Designing a minibinder against an Enterococcus glycosyl transferase domain

The surface this binder covers runs along a helix near the target's C-terminus and across neighbouring helices and loops, mixing nonpolar side chains with polar and charged ones. The target is a glycosyl transferase family 28 C-terminal domain-containing protein from Enterococcus.

Target sequence: MIFITLGSQKFQFNRLLQWMDQIIDEKIIDDEMFAQIGYSDYHPKNFSFCNFLNRKEFLEMIDKADLVISHAGTGSIVTALKLKKKVIVVPRKAVFGEHIDDHQYEITKNFTDLNFLYGCTEFKEMKTKIKNIYNKEFTPFVSNNNLYIKKIKSFIDDEVE

Starting binder: SLEQRREKRALKAEARRLLSAFLNIKSPESMAYFERLLQEALRMAREVAKGGDKSVIEFLAVLRGIDFDIRNGLFYSKYLQ

Structure prediction before any mutation:
Amino acid sequence: MIFITLGSQKFQFNRLLQWMDQIIDEKIIDDEMFAQIGYSDYHPKNFSFCNFLNRKEFLEMIDKADLVISHAGTGSIVTALKLKKKVIVVPRKAVFGEHIDDHQYEITKNFTDLNFLYGCTEFKEMKTKIKNIYNKEFTPFVSNNNLYIKKIKSFIDDEVE
Amino acid sequence: SLEQRREKRALKAEARRLLSAFLNIKSPESMAYFERLLQEALRMAREVAKGGDKSVIEFLAVLRGIDFDIRNGLFYSKYLQ
Repeated sequence: MIFITLGSQKFQFNRLLQWMDQIIDEKIIDDEMFAQIGYSDYHPKNFSFCNFLNRKEFLEMIDKADLVISHAGTGSIVTALKLKKKVIVVPRKAVFGEHIDDHQYEITKNFTDLNFLYGCTEFKEMKTKIKNIYNKEFTPFVSNNNLYIKKIKSFIDDEVE
Repeated sequence: SLEQRREKRALKAEARRLLSAFLNIKSPESMAYFERLLQEALRMAREVAKGGDKSVIEFLAVLRGIDFDIRNGLFYSKYLQ
């Protein structure tokens, strides 16, 4: 199953949903798809969708997925990577009215350069990457937060004053 | 020196506030508060680290690591979907 998430930002991201409908129409893959479409008003023709998921439902959908296709929201990306999922990220574009700025391109580039996932900016890339991703080796993602917390506590508890 | 010890104690007080904010990130507002405390802690730690204290230098490196992760979208919070 492929889980598609556009996040909960108050902007349209119909372009990604249309790409995924067309991938099914072209029979590029035969995987089942489910989408969280947020505020987007394009309704997929070829797969089930909902507007929003609560935190539990969101985690359940990622856990079920063989592949996560996401906008470039760090919460969605990091959650999927920590659950050891293959991820394709499509950044929202400001010029298309999909976001207030192009910050998602920087997020996409950073995760891509670190070999955590495929970044994808064009439909022809999506067609290739969705077919190849199961054979691609990525660097495992490990959050540093627990290490940071431990080291901050060590500084606080340092006996040298 | 007494001044260096005083500065380190002030930095530890700031570190306690930062840790509490870190552990309590639950909304965009609490994330913004954490980021503000991070920037103040960075400013203070840079000045105190000039004294050469190894634990302060290590703490500064931790703060720079967190700041790097936030700036590069590598900082995980379950409230930032």

The binder has 81 residues and meets the target through its first helix, third helix and C-terminal loop. All structures and binding outcomes here are computed estimates, and none has been measured. Each variant is built on the current lead, the best design so far, and compared with it. Changes are always in the binder.

1. Q: How do R to F at position 5, K to H at position 8 and L to M at position 74 affect the predicted favourability of binding? A: It is essentially unaffected, so the starting design remains the lead. In the first helix, F5 finds no lasting contact, and H8 trades a salt bridge with target D158 for contact with target F155. In the loop, M74 keeps target F111 and adds N110 and L114. Gains and losses may cancel.

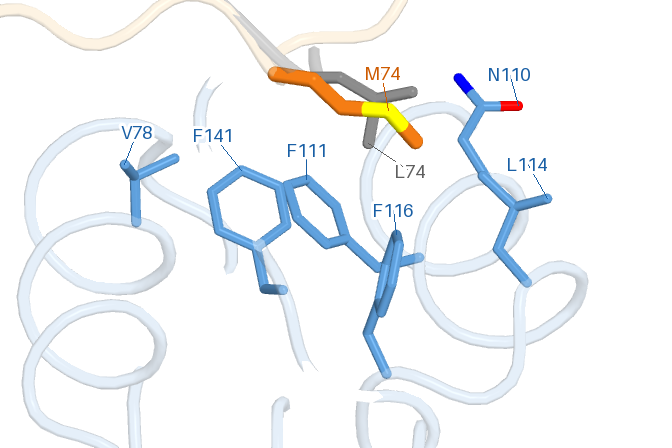
L to M at position 74 near target N110, F111 and L114, with the old side chain gray, the new one orange and target residues blue. Dashes in these pictures mark polar contacts in a single prediction; some don't hold up in repeat predictions, and the text doesn't count them.

2. Q: My budget covers only variants predicted to bind better. Does Y to D at position 76 qualify? A: It qualifies; predicted binding rises sharply, and this becomes the current lead. Tyrosine in this loop rests against target V78 and K82. Aspartate keeps the V78 contact and the backbone hydrogen bond to target N145, while adding a salt bridge to K82 and a hydrogen bond to target S143. A short, negative side chain appears to suit these polar partners.

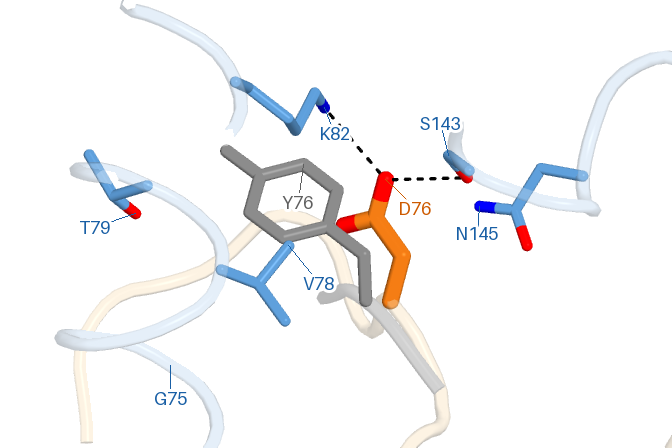
Y to D at position 76, with target V78, K82, S143 and N145.

3. Q: What is the verdict on G to T at position 73: tighter, looser or the same? A: Much looser, by prediction. Threonine keeps the loop's backbone hydrogen bond to target T74 and adds contact with target I107, while binder K8 and Q81 lose hydrogen bonds. The loop may need a backbone shape that glycine adopts more easily than a branched residue.

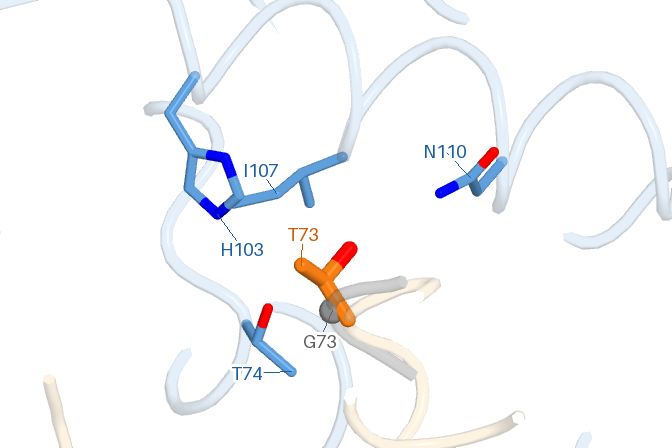
G to T at position 73, with target T74 and I107.

4. Q: After Y to H at position 79, is the binder expected to attach better? A: No, about as before, so the lead stays. Tyrosine only grazes target R55 and G75, and histidine has no persistent partner, suggesting that this loop position contributes little. The same K8 and Q81 hydrogen bonds disappear here, so their loss alone is unlikely to explain variant 3.

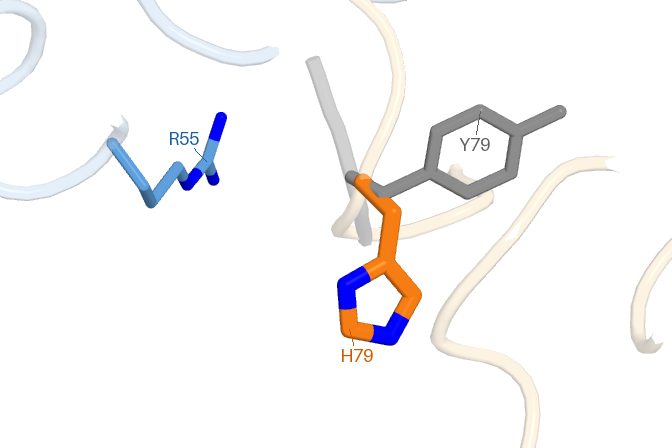
Y to H at position 79, with target R55.

5. Q: How does a variant with E to R at position 58, L to F at position 74 and F to K at position 75 compare with the current lead in predicted affinity? A: It falls far short. The binder shifts, and R58 on its third helix reaches target L114. F74 loses leucine's hold on target N110, F111 and L114, and K75 contacts nothing consistently. Losing that nonpolar foothold is a plausible cause, though the three changes cannot be separated.

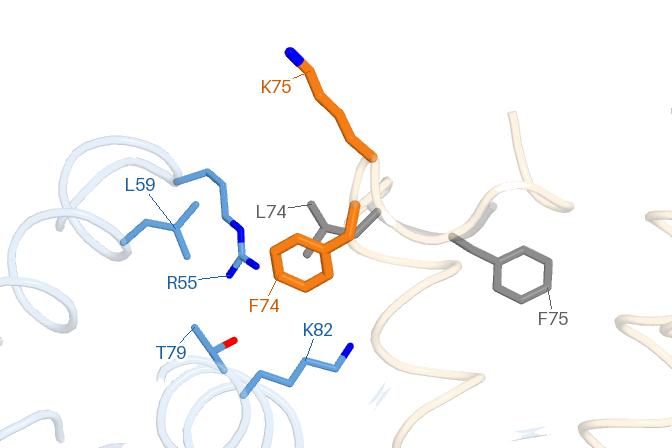
L to F at position 74 and F to K at position 75, with the old binder overlaid on the new pose near target R55, L59, T79 and K82.

6. Q: What do L to V at position 11, F to I at position 22 and R to K at position 71 do to the predicted favourability of binding? A: It goes down. V11 still touches target F155, and K71 merely brushes target H103. The clearest difference is in the first helix, where F22 spans target N145, Y148, I149 and I152 but I22 reaches only I149. That reduced coverage may account for the decline.

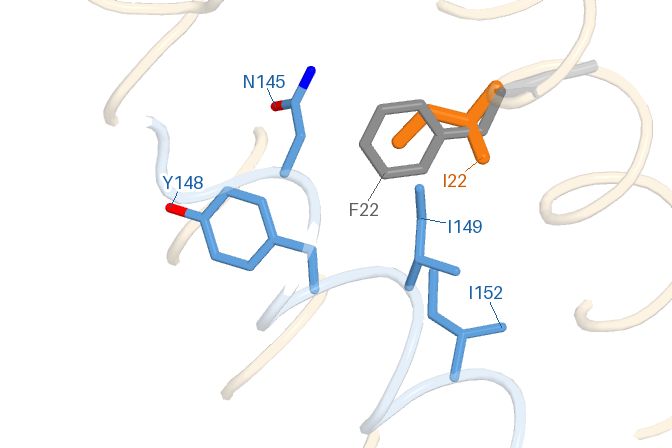
F to I at position 22, with target N145, Y148, I149 and I152.

7. Q: With funds only for predicted improvements, does I to W at position 66 qualify? A: It doesn't; predicted binding goes down. Tryptophan on the third helix keeps contact with target Y148, reaches I152 and hydrogen-bonds to N145. However, binder L19, F22 and L23 each lose a contact with that target helix. The large ring seems to gain its contacts at the expense of the binder's first helix.

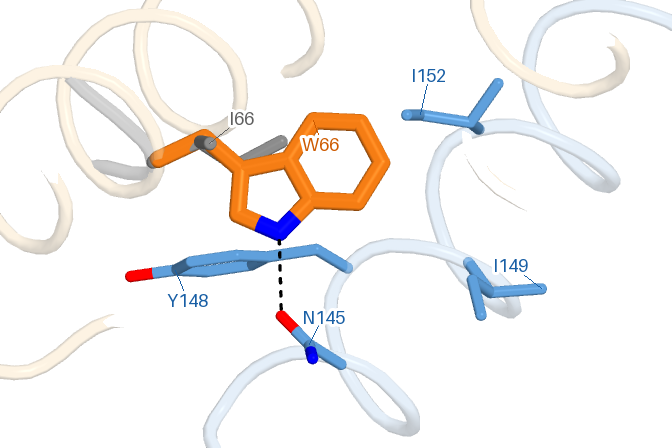
I to W at position 66, with target N145, Y148, I149 and I152.

8. Q: Tighter, looser or the same after S to N at position 55, I to K at position 66 and L to H at position 80? A: Far looser in the model. N55 keeps the hydrogen bond to target D158. K66 hydrogen-bonds to target N144 and N145, but binder G65 and D69 lose their bonds to target Y148. H80 leaves target R55 and F58 for G75. Disruption around Y148 could be responsible, although no change is isolated.

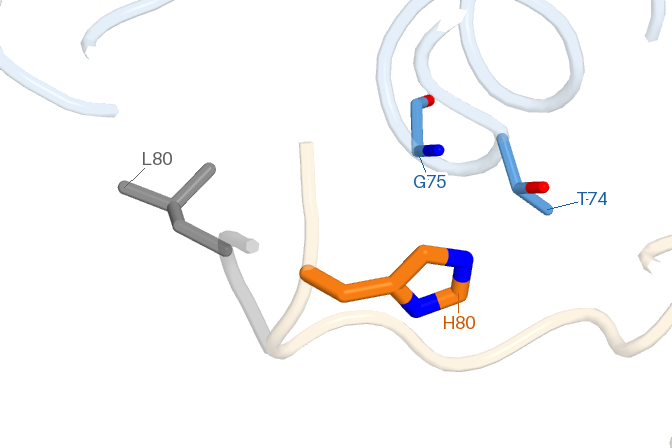
L to H at position 80, with the old binder overlaid on the new pose near target T74 and G75.

9. Q: Could you say whether D to V at position 76 makes the binder attach better? A: No, it is predicted to attach far less well. Valine touches target V78, F141 and S143 and retains the backbone bond to N145, but it cannot form aspartate's salt bridge to target K82 or its hydrogen bond to S143. Together with variant 2, this suggests that the carboxylate matters more than small size.

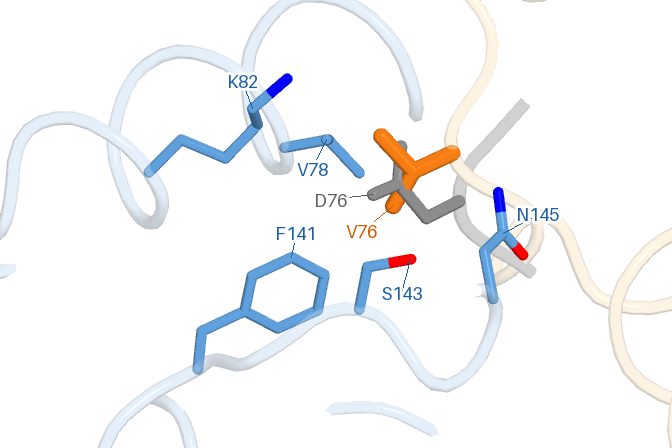
D to V at position 76, with target V78, K82, F141 and S143.

10. Q: How does predicted affinity compare with the current lead's after N to Y at position 72, F to N at position 75 and D to L at position 76? A: It falls well below. The binder repositions, and Y72 gives up a backbone bond to target N110 to lie against target L59. N75 gains a backbone bond to target N145, which L76 hardly reaches. The lost K82 salt bridge is a likely contributor, as in variant 9.

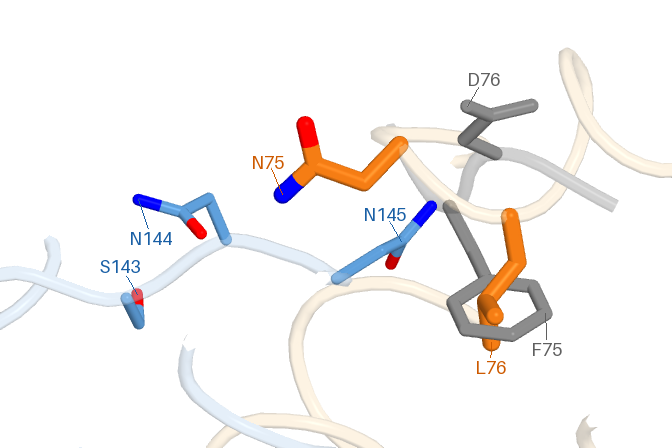
D to L at position 76 and F to N at position 75, with the old binder overlaid on the new pose near target S143, N144 and N145.

11. Q: How is the predicted favourability of binding affected by S to A at position 55, D to E at position 69 and N to K at position 72? A: It goes up, and all three third-helix changes join the current lead. A55 swaps a hydrogen bond to target D158 for packing against F155 and D158. E69 preserves hydrogen bonds to target N144 and Y148. K72 keeps the backbone bond to target N110 and also lies against it. Added packing may help, but no single change can take the credit.

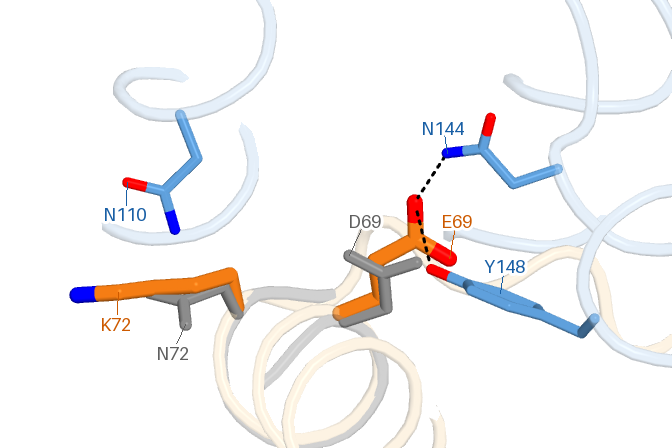
D to E at position 69 and N to K at position 72, with target N110, N144 and Y148.

12. Q: I can afford only predicted gains. Does F to K at position 59 qualify? A: It doesn't; predicted binding drops steeply. Phenylalanine on the third helix covers target I152 and F155. Lysine loses I152 and pairs with target D158, while binder K8 loses its own salt bridge there. The new charge pair apparently cannot make up for the aromatic packing.

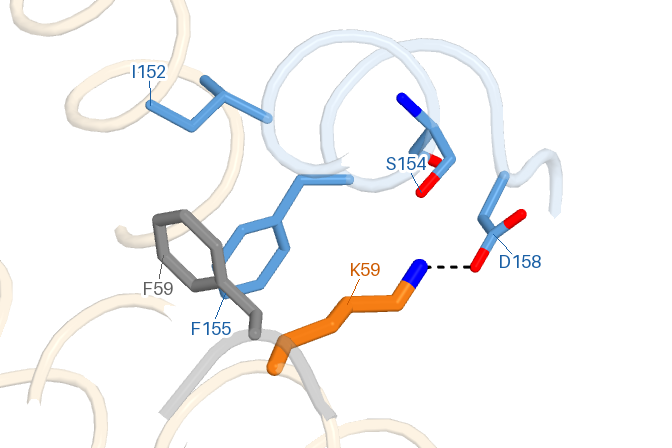
F to K at position 59, with target I152, F155 and D158.

13. Q: Your verdict on G to Q at position 65: tighter, looser or the same? A: Predicted to be about the same, so glycine stays. Its backbone hydrogen bond to target Y148 gives way to glutamine packing against that residue, seemingly an even trade on the third helix.

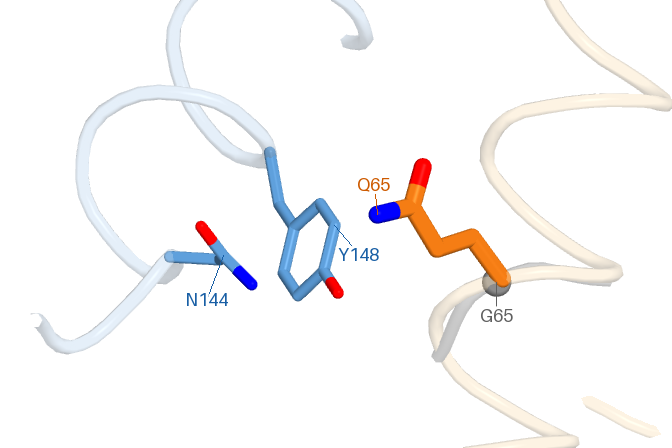
G to Q at position 65, with target N144 and Y148.

14. Q: Does N in place of L at position 19 help the binder attach? A: No, predicted attachment is about as before, and the lead stands. Leucine on the first helix touches target I149, I152, K153 and I156, whereas asparagine touches only I152. The contacts do not explain why this loss is tolerated.

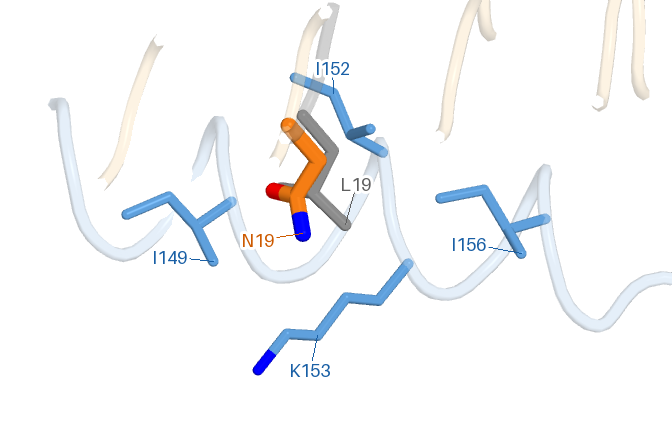
L to N at position 19, with target I149, I152, K153 and I156.

15. Q: How does L to K at position 74 compare with the current lead in expected affinity? A: It falls far short. Lysine still reaches target F111 and L114 but loses N110, and binder G65 loses its bond to target Y148. A charge beside these nonpolar residues is probably costly, which fits the tolerance of uncharged methionine in variant 1.

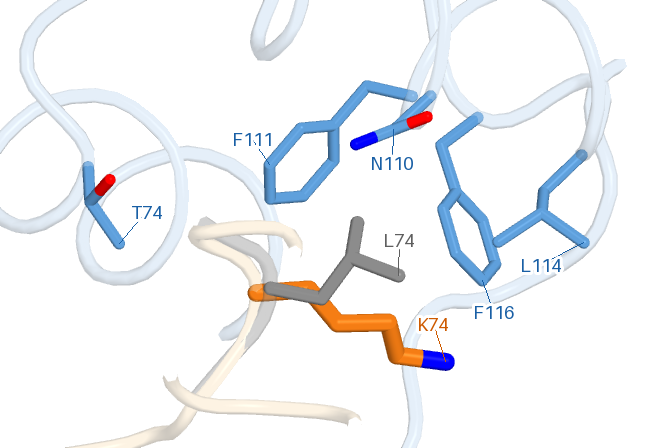
L to K at position 74, with target N110, F111 and L114.

16. Q: What happens to the predicted favourability of binding with A to I at position 15, R to K at position 16 and L to I at position 19? A: It hardly moves, and the lead is kept. I15 still meets target F155 and I156, and K16 still meets I156. I19 loses I156 but keeps leucine's other partners. This stretch of the first helix appears accommodating.

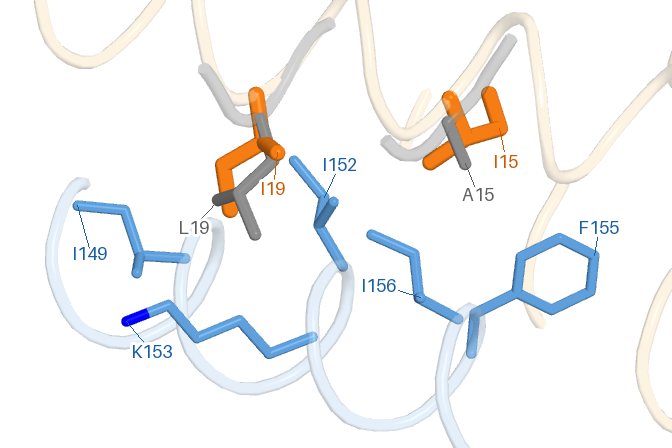
A to I at position 15 and L to I at position 19, with target I149, I152, F155 and I156.

17. Q: On a budget reserved for predicted gains, do K to W at position 12, G to W at position 65 and D to L at position 76 qualify together? A: They don't; predicted binding falls heavily. W12 leaves target I156 and reaches E159, while W65 replaces the backbone bond to target Y148 with packing. L76 loses the salt bridge to target K82 and the hydrogen bond to S143. Variant 9 suggests that losing aspartate could suffice, leaving the tryptophans' effects uncertain.

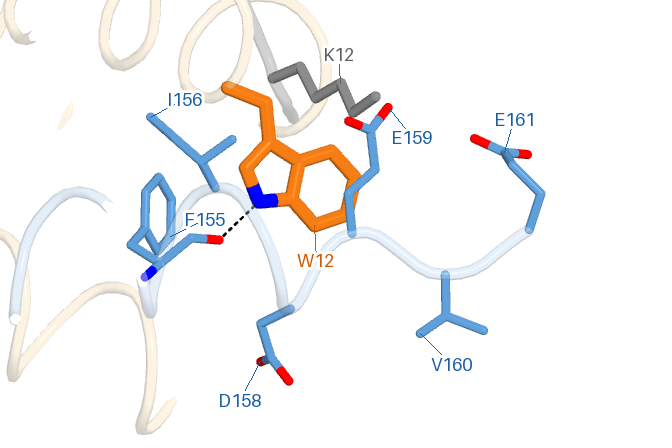
K to W at position 12, with target F155, I156, D158 and E159.

The best design overall is variant 11, carrying A55, E69, K72 and D76, and it is predicted to bind far better than the start, with a confidently modelled interface.

Final binder: SLEQRREKRALKAEARRLLSAFLNIKSPESMAYFERLLQEALRMAREVAKGGDKAVIEFLAVLRGIDFEIRKGLFDSKYLQ

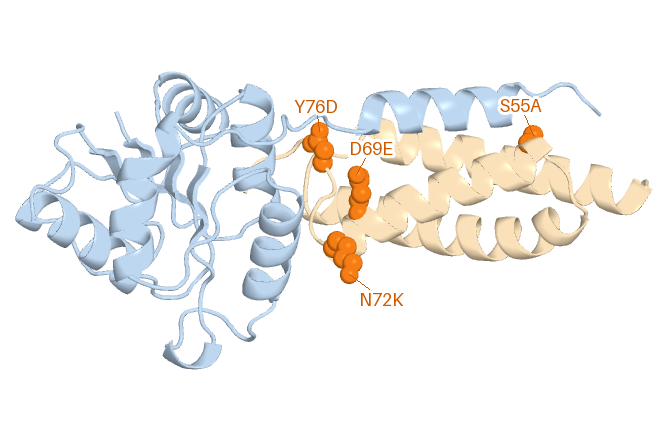
The final complex, with the target pale blue, the binder pale orange and side chains that differ from the start as orange spheres.

Against this target, the predictions favor nonpolar coverage of the helix bearing Y148, I149, I152 and F155, supplied by binder F59, I66 and probably F22. Binder E69 adds hydrogen bonds to target N144 and Y148, and is favored as a set with A55 and K72. In the binder's loop, they favor aspartate at 76 facing target K82 and S143, a flexible nonpolar side chain such as leucine at 74 against target F111 and L114, and glycine at 73. Binder positions 15, 16, 19, 65 and 79 tolerate some substitution.

The changes to avoid, by these predictions, are lysine at 59 or 74, tryptophan at 66, threonine at 73 and nonpolar replacements for D76. A new contact is not enough if it displaces those that neighbouring residues already make.